User: The target is an NYN domain-containing protein from Actinomycetota, possibly just one domain of it, and the binder is a 73-residue minibinder.

Target: MTTDTTVLLDADTVAGWRRSTPSLEQLHSAIEDLRRQHPDVEVAVVADPSLKWALPSGEQQRFEDDIVSRTVVCAPAGTRDGHGAWIAAVAAAAGAGGRRVVVVTDRAVLDLPIARLGRNGDRFSFDLAGAAPLSPDAIRDSGSSRHHRGRR

Starting binder: MSKKIKKFRKKHKKVFKRFRKYAKKNGLFDPKEVEEAEALLLEAIAKFDLDVSDEQFESLFFALILILLKPRQ

Where is the site?

Expert: The binder's second and third helices lie against an alanine-rich target helix, from Ala85 to Gly97, and the neighbouring strands and loops. All structures and outcomes here come from a prediction model rather than measurement, so real binding may differ. Each step is compared with the parent, the best design so far.

User: Binder Ala63, in the third helix, touches target Val73. True or false: A63L strengthens binding.

Expert: True, predicted binding improves. Leu63 keeps target Val73 and also reaches Val46 and Val90, probably filling hydrophobic space that alanine leaves empty. This becomes the parent.

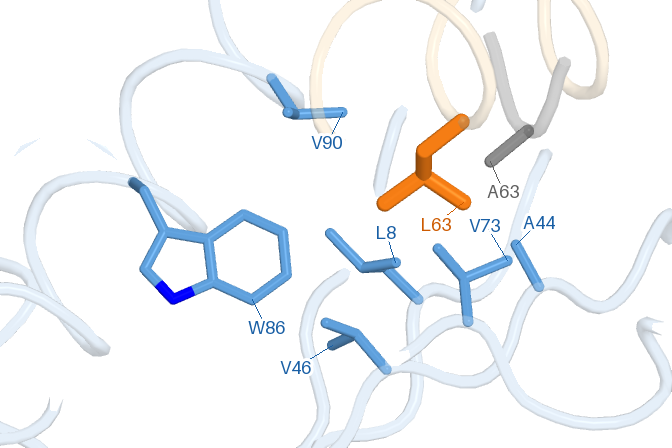
A63L beside target Val46, Val73 and Val90, with the old side chain gray, the new one orange and target residues blue. Here and below, any dashes link polar atoms that lie close in one sampled model; the discussion ignores those that don't recur across predictions.

User: One turn along, binder Ile67 rests against target Thr6 and Arg99. Would I67Q be a step backward?

Expert: Yes, predicted binding worsens sharply, and the model finds no reliable placement for the binder. Glutamine may fit poorly where the compact, branched isoleucine sits. The parent stays.

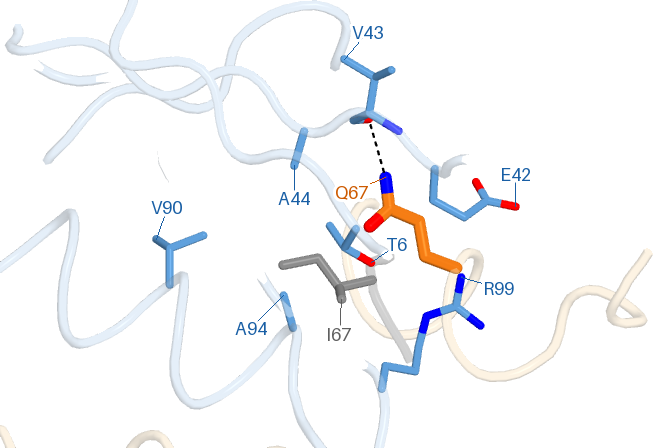
I67Q with target Thr6, Ala44 and Arg99.

User: Binder Phe48 covers target Ala88, Ala89 and Ala92; Leu63 meets Val46, Val73 and Val90; Leu68 meets Ala94, Gly97 and Arg99. Tell me whether the F48V, L63W, L68P variant gains or loses affinity.

Expert: It loses a great deal of predicted affinity, and its position becomes uncertain. Tryptophan could crowd the valines and proline could break the helix, but neither is tested alone. All three swaps are dropped.

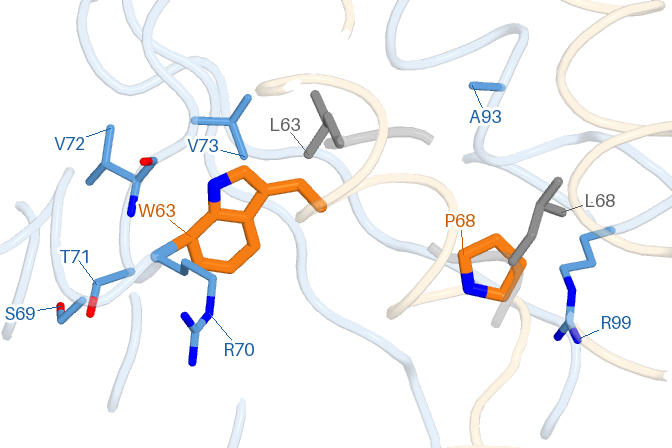
L63W and L68P with target Arg70, Val73, Ala93 and Arg99.

User: What does F48R, replacing that second-helix ring over the target's three alanines, do to the strength of the complex?

Expert: Strengthens it, in the prediction. Arg48 touches only target Ala89, so contacts don't explain the gain. Perhaps the position is partly exposed, suiting a chain that lies on the helix with its charged tip in water. Arg48 joins the parent.

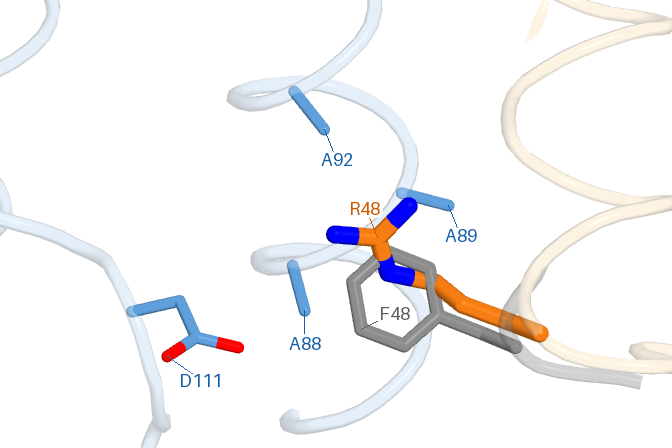
F48R with target Ala88, Ala89, Ala92 and Asp111.

User: Binder Ala44, in the second helix, faces target Ala89 and Ala93. Weaker or stronger: the binder with A44F?

Expert: Much weaker, by prediction, with no dependable binding arrangement. The helices probably approach too closely here to admit a ring. Ala44 stays.

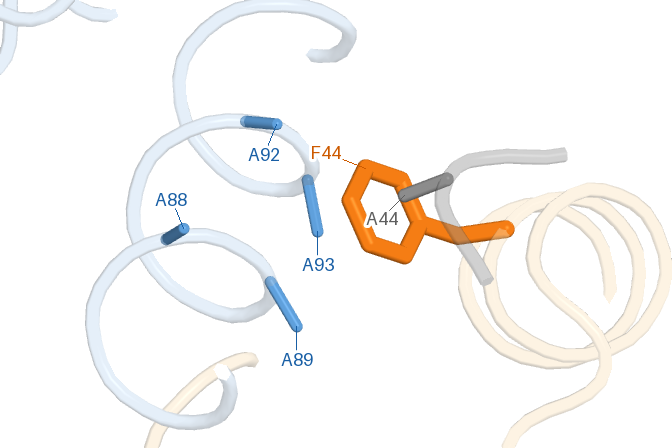
A44F with target Ala89 and Ala93.

User: In the third helix, binder Gln56 touches target Pro76 and hydrogen-bonds to the Ala77 backbone, while Leu60 lies on Trp86 and Val90. Do Q56S and L60M make the association less stable?

Expert: No, the modelled association becomes more stable. Ser56 keeps target Pro76 without the hydrogen bond, and Met60 keeps Trp86 and Val90. Binder Leu63 loses target Val46 and Val73, and binder Lys70 loses a salt bridge to target Glu42. Flexible methionine may fit the tryptophan better, though the contacts show no clear reason for the gain. Both swaps carry forward.

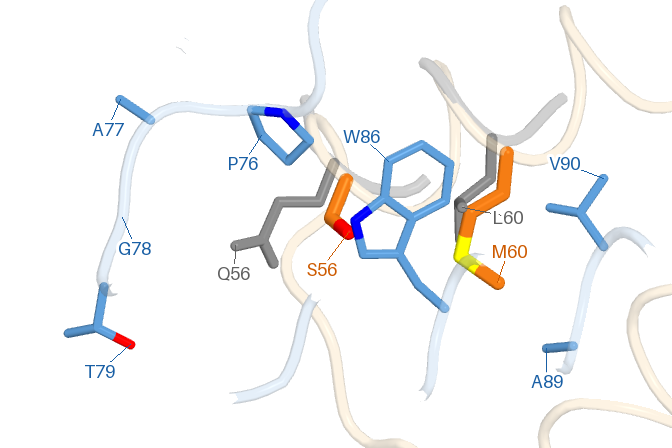
Q56S and L60M with target Pro76, Ala77, Trp86 and Val90.

User: Binder Arg48 now touches target Ala88 and Ala89, and Leu69 has no lasting target contact. True or false: R48Y with L69A strengthens binding.

Expert: False; predicted binding gets weaker. Tyr48 touches the same alanines and Ala69 stays clear. Binder Leu63 even regains target Val46 and Val73, so contacts don't account for the loss. It echoes the preference for arginine over phenylalanine, but L69A could contribute. Neither is kept.

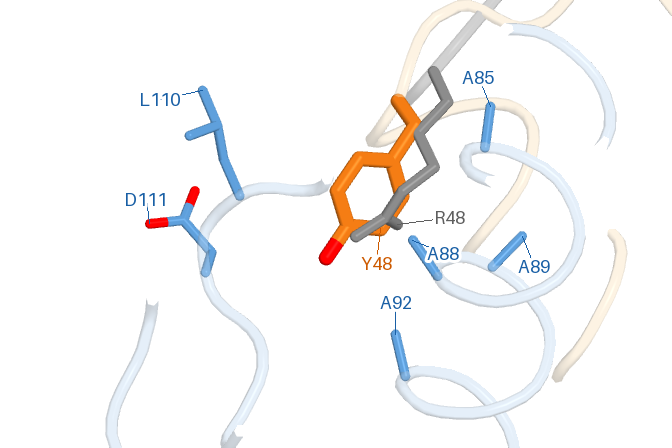
R48Y with target Ala88, Ala89 and Ala92.

User: Binder Leu40 sits on target Ala93 and Ala96, loop residue Leu50 on Ala85, and Leu68 on Ala94 and Gly97. Would L40D, L50K and L68M together be a step backward?

Expert: Yes, predicted binding worsens greatly. Asp40 keeps only target Ala93, and Lys50 just grazes Ala85, although Met68 adds Arg99. Placing charges against nonpolar alanines is a plausible cost. The parent stays.

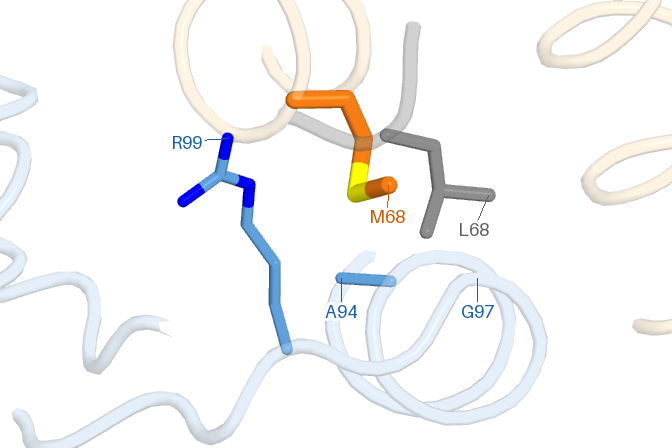
L68M with target Ala94, Gly97 and Arg99.

User: Binder Lys70 brushes target Arg99, while Lys24 and Pro71 make no regular contact. Tell me whether the K24V, K70A, P71G variant gains or loses affinity.

Expert: Neither; predicted affinity is essentially unchanged. Val24 stays away, and Ala70 touches target Glu42. Gly71 gains a backbone hydrogen bond to target Arg99 as binder Ile67 loses one, so the changes may cancel. None is kept.

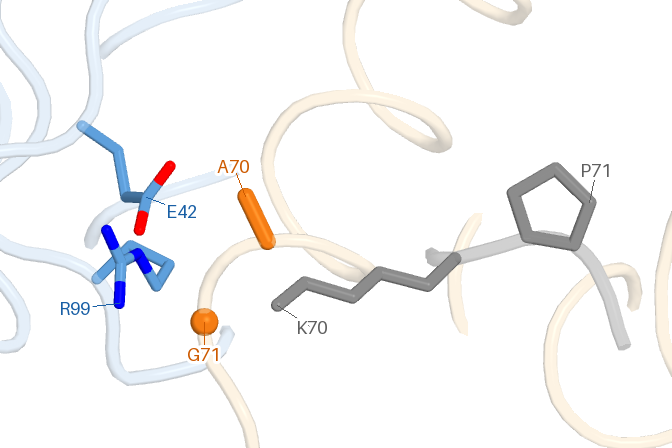
K70A and P71G with target Glu42 and Arg99, the old binder laid onto the new pose.

User: Binder Arg48 touches target Ala88 and Ala89, Ile67 meets Thr6 and hydrogen-bonds through its backbone to Arg99, and Lys70 skims Arg99. What do R48L, I67N and K70Y do to the strength of the complex?

Expert: Nothing notable, in the prediction, though the binder shifts. Leu48 keeps both alanines, Asn67 only grazes target Ala44, Arg70 and Val73, and Tyr70 has no lasting contact. Binder Leu63 and Leu68 pick up target Val46 and Val90 respectively, which may compensate. So a polar residue at 67 can be tolerated, at least in this combination. The parent stays.

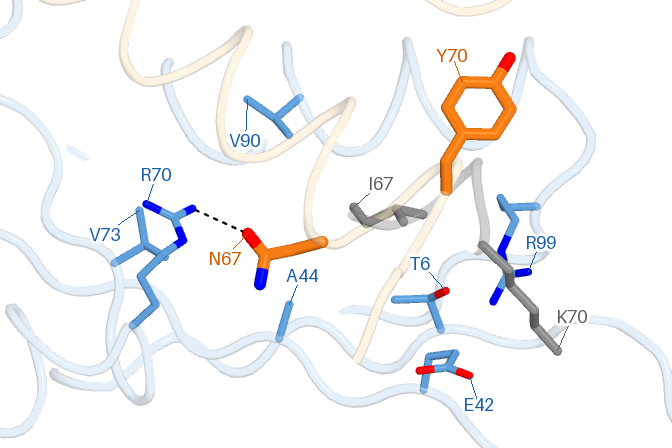
I67N and K70Y with target Thr6, Ala44, Arg70, Val73 and Arg99.

User: Along the target helix, binder Leu40 touches Ala93 and Ala96, Arg48 touches Ala88 and Ala89, and Leu64 touches Ala93 and Ala94. Weaker or stronger: the binder with L40E, R48T and L64A?

Expert: Far weaker, as predicted, with no trustworthy placement. Glutamate brings charge to a nonpolar patch and alanine may leave a hollow at 64, but the effects can't be separated. The swaps are discarded.

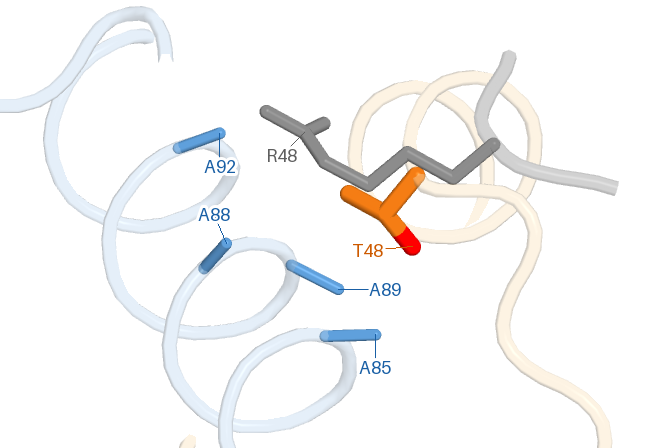
R48T with target Ala88, Ala89 and Ala92, the variant laid onto the parent's pose.

User: Binder Ala44 faces target Ala89 and Ala93, Glu55 touches Pro76, and Leu63 now lies on Trp86 and Val90. Do A44M, E55L and L63F make the association less stable?

Expert: Yes, the modelled association becomes much less stable, and its geometry is uncertain. Methionine may overfill position 44, as phenylalanine seems to, and the ring at 63 could add crowding. The parent stays.

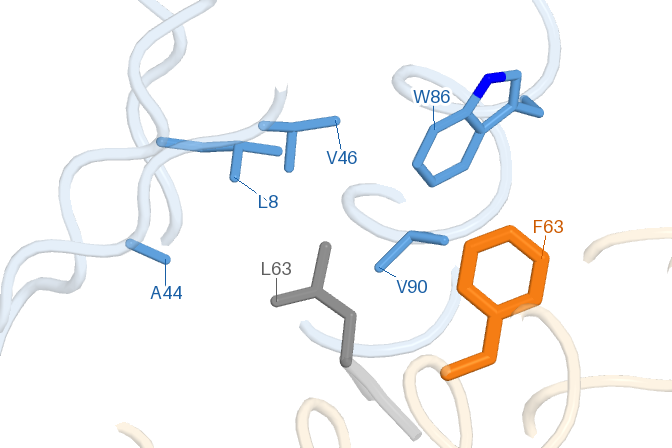
L63F with target Val46, Trp86 and Val90, the variant laid onto the parent's pose.

User: Binder Leu40 touches target Ala93 and Ala96, Ser59 in the third helix grazes Cys74 and Pro76, and Pro71 stays clear. True or false: L40V, S59E and P71G strengthen binding.

Expert: True, predicted binding improves greatly. Val40 keeps both alanines, Glu59 forms a salt bridge with target Arg70 and rests on Ala75, and Gly71 makes no lasting contact. Binder Ser56 now hydrogen-bonds to target Trp86, and Met60 adds Ala89. The charge pair is an appealing explanation, and valine may let the helices settle closer, but no swap is isolated. All three enter the parent.

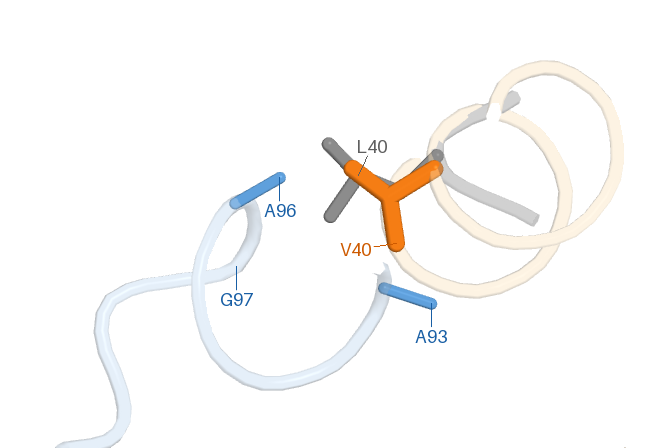
L40V with target Ala93, Ala96 and Gly97.

User: Binder Glu59 holds target Arg70 and Ala75, and Ala44 faces Ala89 and Ala93. Would A44F with E59I be a step backward?

Expert: Yes, predicted binding worsens steeply, leaving no credible placement. Isoleucine cannot form the salt bridge, but A44F is already very damaging alone, so this says little about that bridge's worth. Neither is kept.

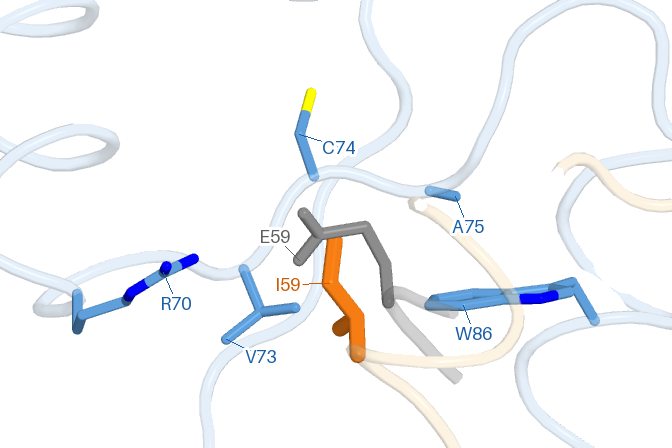
E59I with target Arg70, Ala75 and Trp86.

User: Binder loop residue Phe29 is away from the target, Val40 touches target Ala93 and Ala96, and Arg48 touches Ala88 and Ala89. Tell me whether the F29L, V40L, R48Y variant gains or loses affinity.

Expert: It loses much of its predicted affinity. Leu29 stays away, Leu40 keeps both contacts, and Tyr48 adds target Ala92, while binder Met60 loses target Ala89. Added bulk might hold the helices apart, or F29L might disturb the binder's fold. The parent stays.

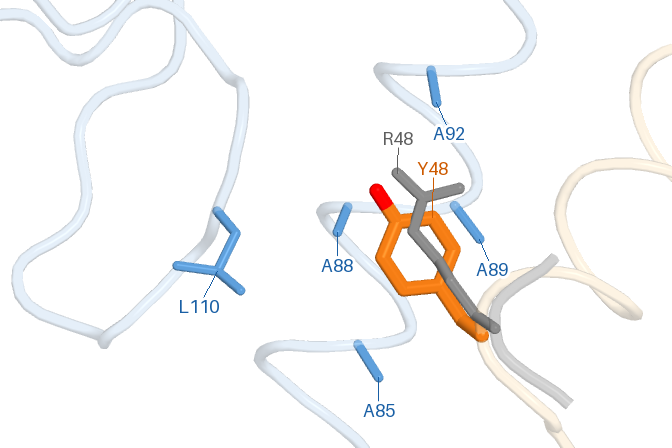
R48Y with target Ala88, Ala89 and Ala92.

User: Binder Glu55 now has no regular contact, Leu63 lies on target Trp86 and Val90, and Leu68 on Ala94 and Gly97. What do E55R, L63Q and L68Y do to the strength of the complex?

Expert: Weaken it greatly, in the model, and the binder moves. Arg55 stays clear. Gln63 touches target Val73 and Trp86 and hydrogen-bonds to the Cys74 backbone, while Tyr68 meets Ala96. Binder Val40 and Ala44 both lose target Ala93, suggesting that the new hydrogen bond cannot repay the disrupted packing. The swaps are dropped.

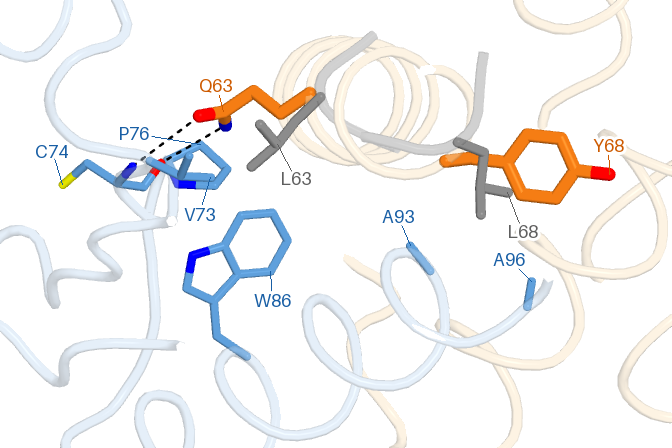
L63Q and L68Y with target Val73, Cys74, Trp86 and Ala96, the old binder laid onto the new pose.

User: Binder Val40 sits on target Ala93 and Ala96, Glu55 is free, and Ser56 touches Pro76 and hydrogen-bonds to Trp86. Weaker or stronger: the binder with V40Y, E55F and S56V?

Expert: Much weaker, by prediction. Tyr40 adds target Gly97, and Phe55 and Val56 both touch Pro76. But valine's side chain cannot hydrogen-bond to Trp86, and binder Met60 loses target Ala89. The extra nonpolar contact may come at the expense of a close fit. The parent stays.

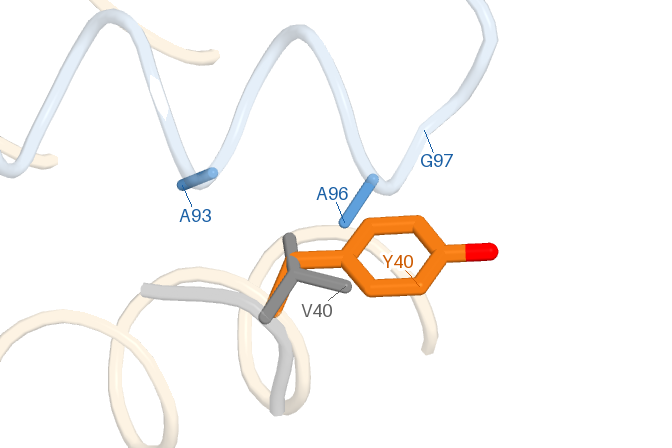
V40Y with target Ala93, Ala96 and Gly97.

User: Binder Val52, in the loop before the third helix, has no lasting target contact. Does V52P make the association less stable?

Expert: Yes, the modelled association becomes far less stable. Pro52 also stays off the target, yet binder Ser56 loses its hydrogen bond to target Trp86, and Met60 loses Ala89. Proline probably reshapes the loop that positions the helix. Val52 stays.

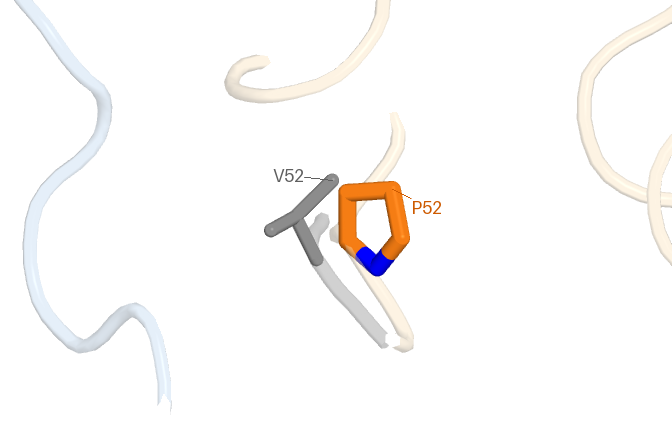
V52P, with no target residue close enough to be drawn.

User: Binder Phe62, in the third helix, lies against target Arg70. True or false: F62G strengthens binding.

Expert: False; predicted binding gets much weaker. Gly62 loses that contact, and binder Met60 loses target Ala89. An aromatic ring suits arginine, and glycine tends to loosen helices, so both effects may matter. Phe62 stays.

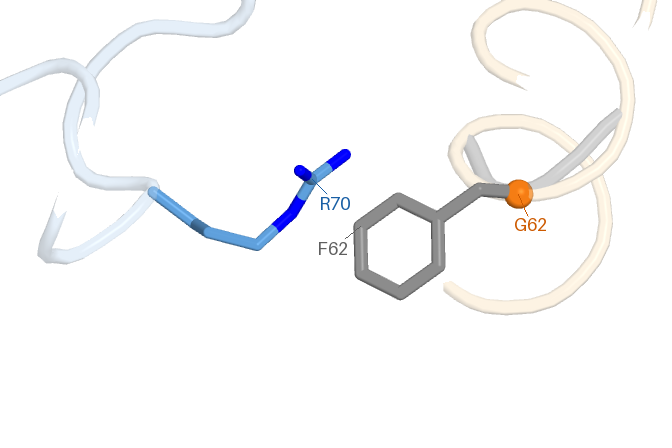
F62G with target Arg70.

User: Which design is best overall, and what does this target want?

Expert: The parent carrying L40V, F48R, Q56S, S59E, L60M, A63L and P71G. It is predicted to bind far better than the start, with a confidently modelled interface.

Final binder: MSKKIKKFRKKHKKVFKRFRKYAKKNGLFDPKEVEEAEAVLLEAIAKRDLDVSDESFEEMFFLLILILLKGRQ

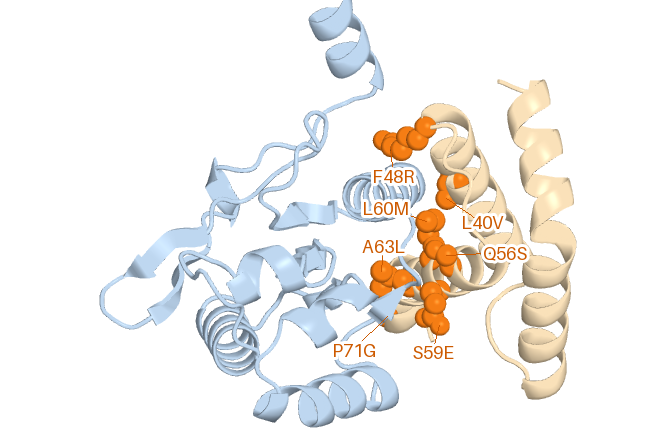
The final complex, target pale blue and binder pale orange, with side chains that differ from the start as orange spheres.

Expert: The predictions favor a close, mostly nonpolar fit along the target's alanine-rich helix. On the binder, that means small side chains at Val40 and Ala44, and medium aliphatic ones at Met60, Leu63, Leu64 and Leu68, covering target Trp86, Val90, Ala93 and Ala94. Leu50 rests on target Ala85, and at 67 isoleucine is strongly favored over glutamine.

Around that core, they favor binder Arg48 over an aromatic ring, Ser56 hydrogen-bonding to target Trp86, and Glu59 and Phe62 both engaging target Arg70.

The clearest things to avoid are phenylalanine at 44, glutamine at 67, proline at 52 and glycine at 62. Acids at 40 and aromatics at 63 also look unfavorable, though that evidence, like the support for Val40, Ser56, Glu59, Met60 and the leucines at 50, 64 and 68, comes only from combined swaps.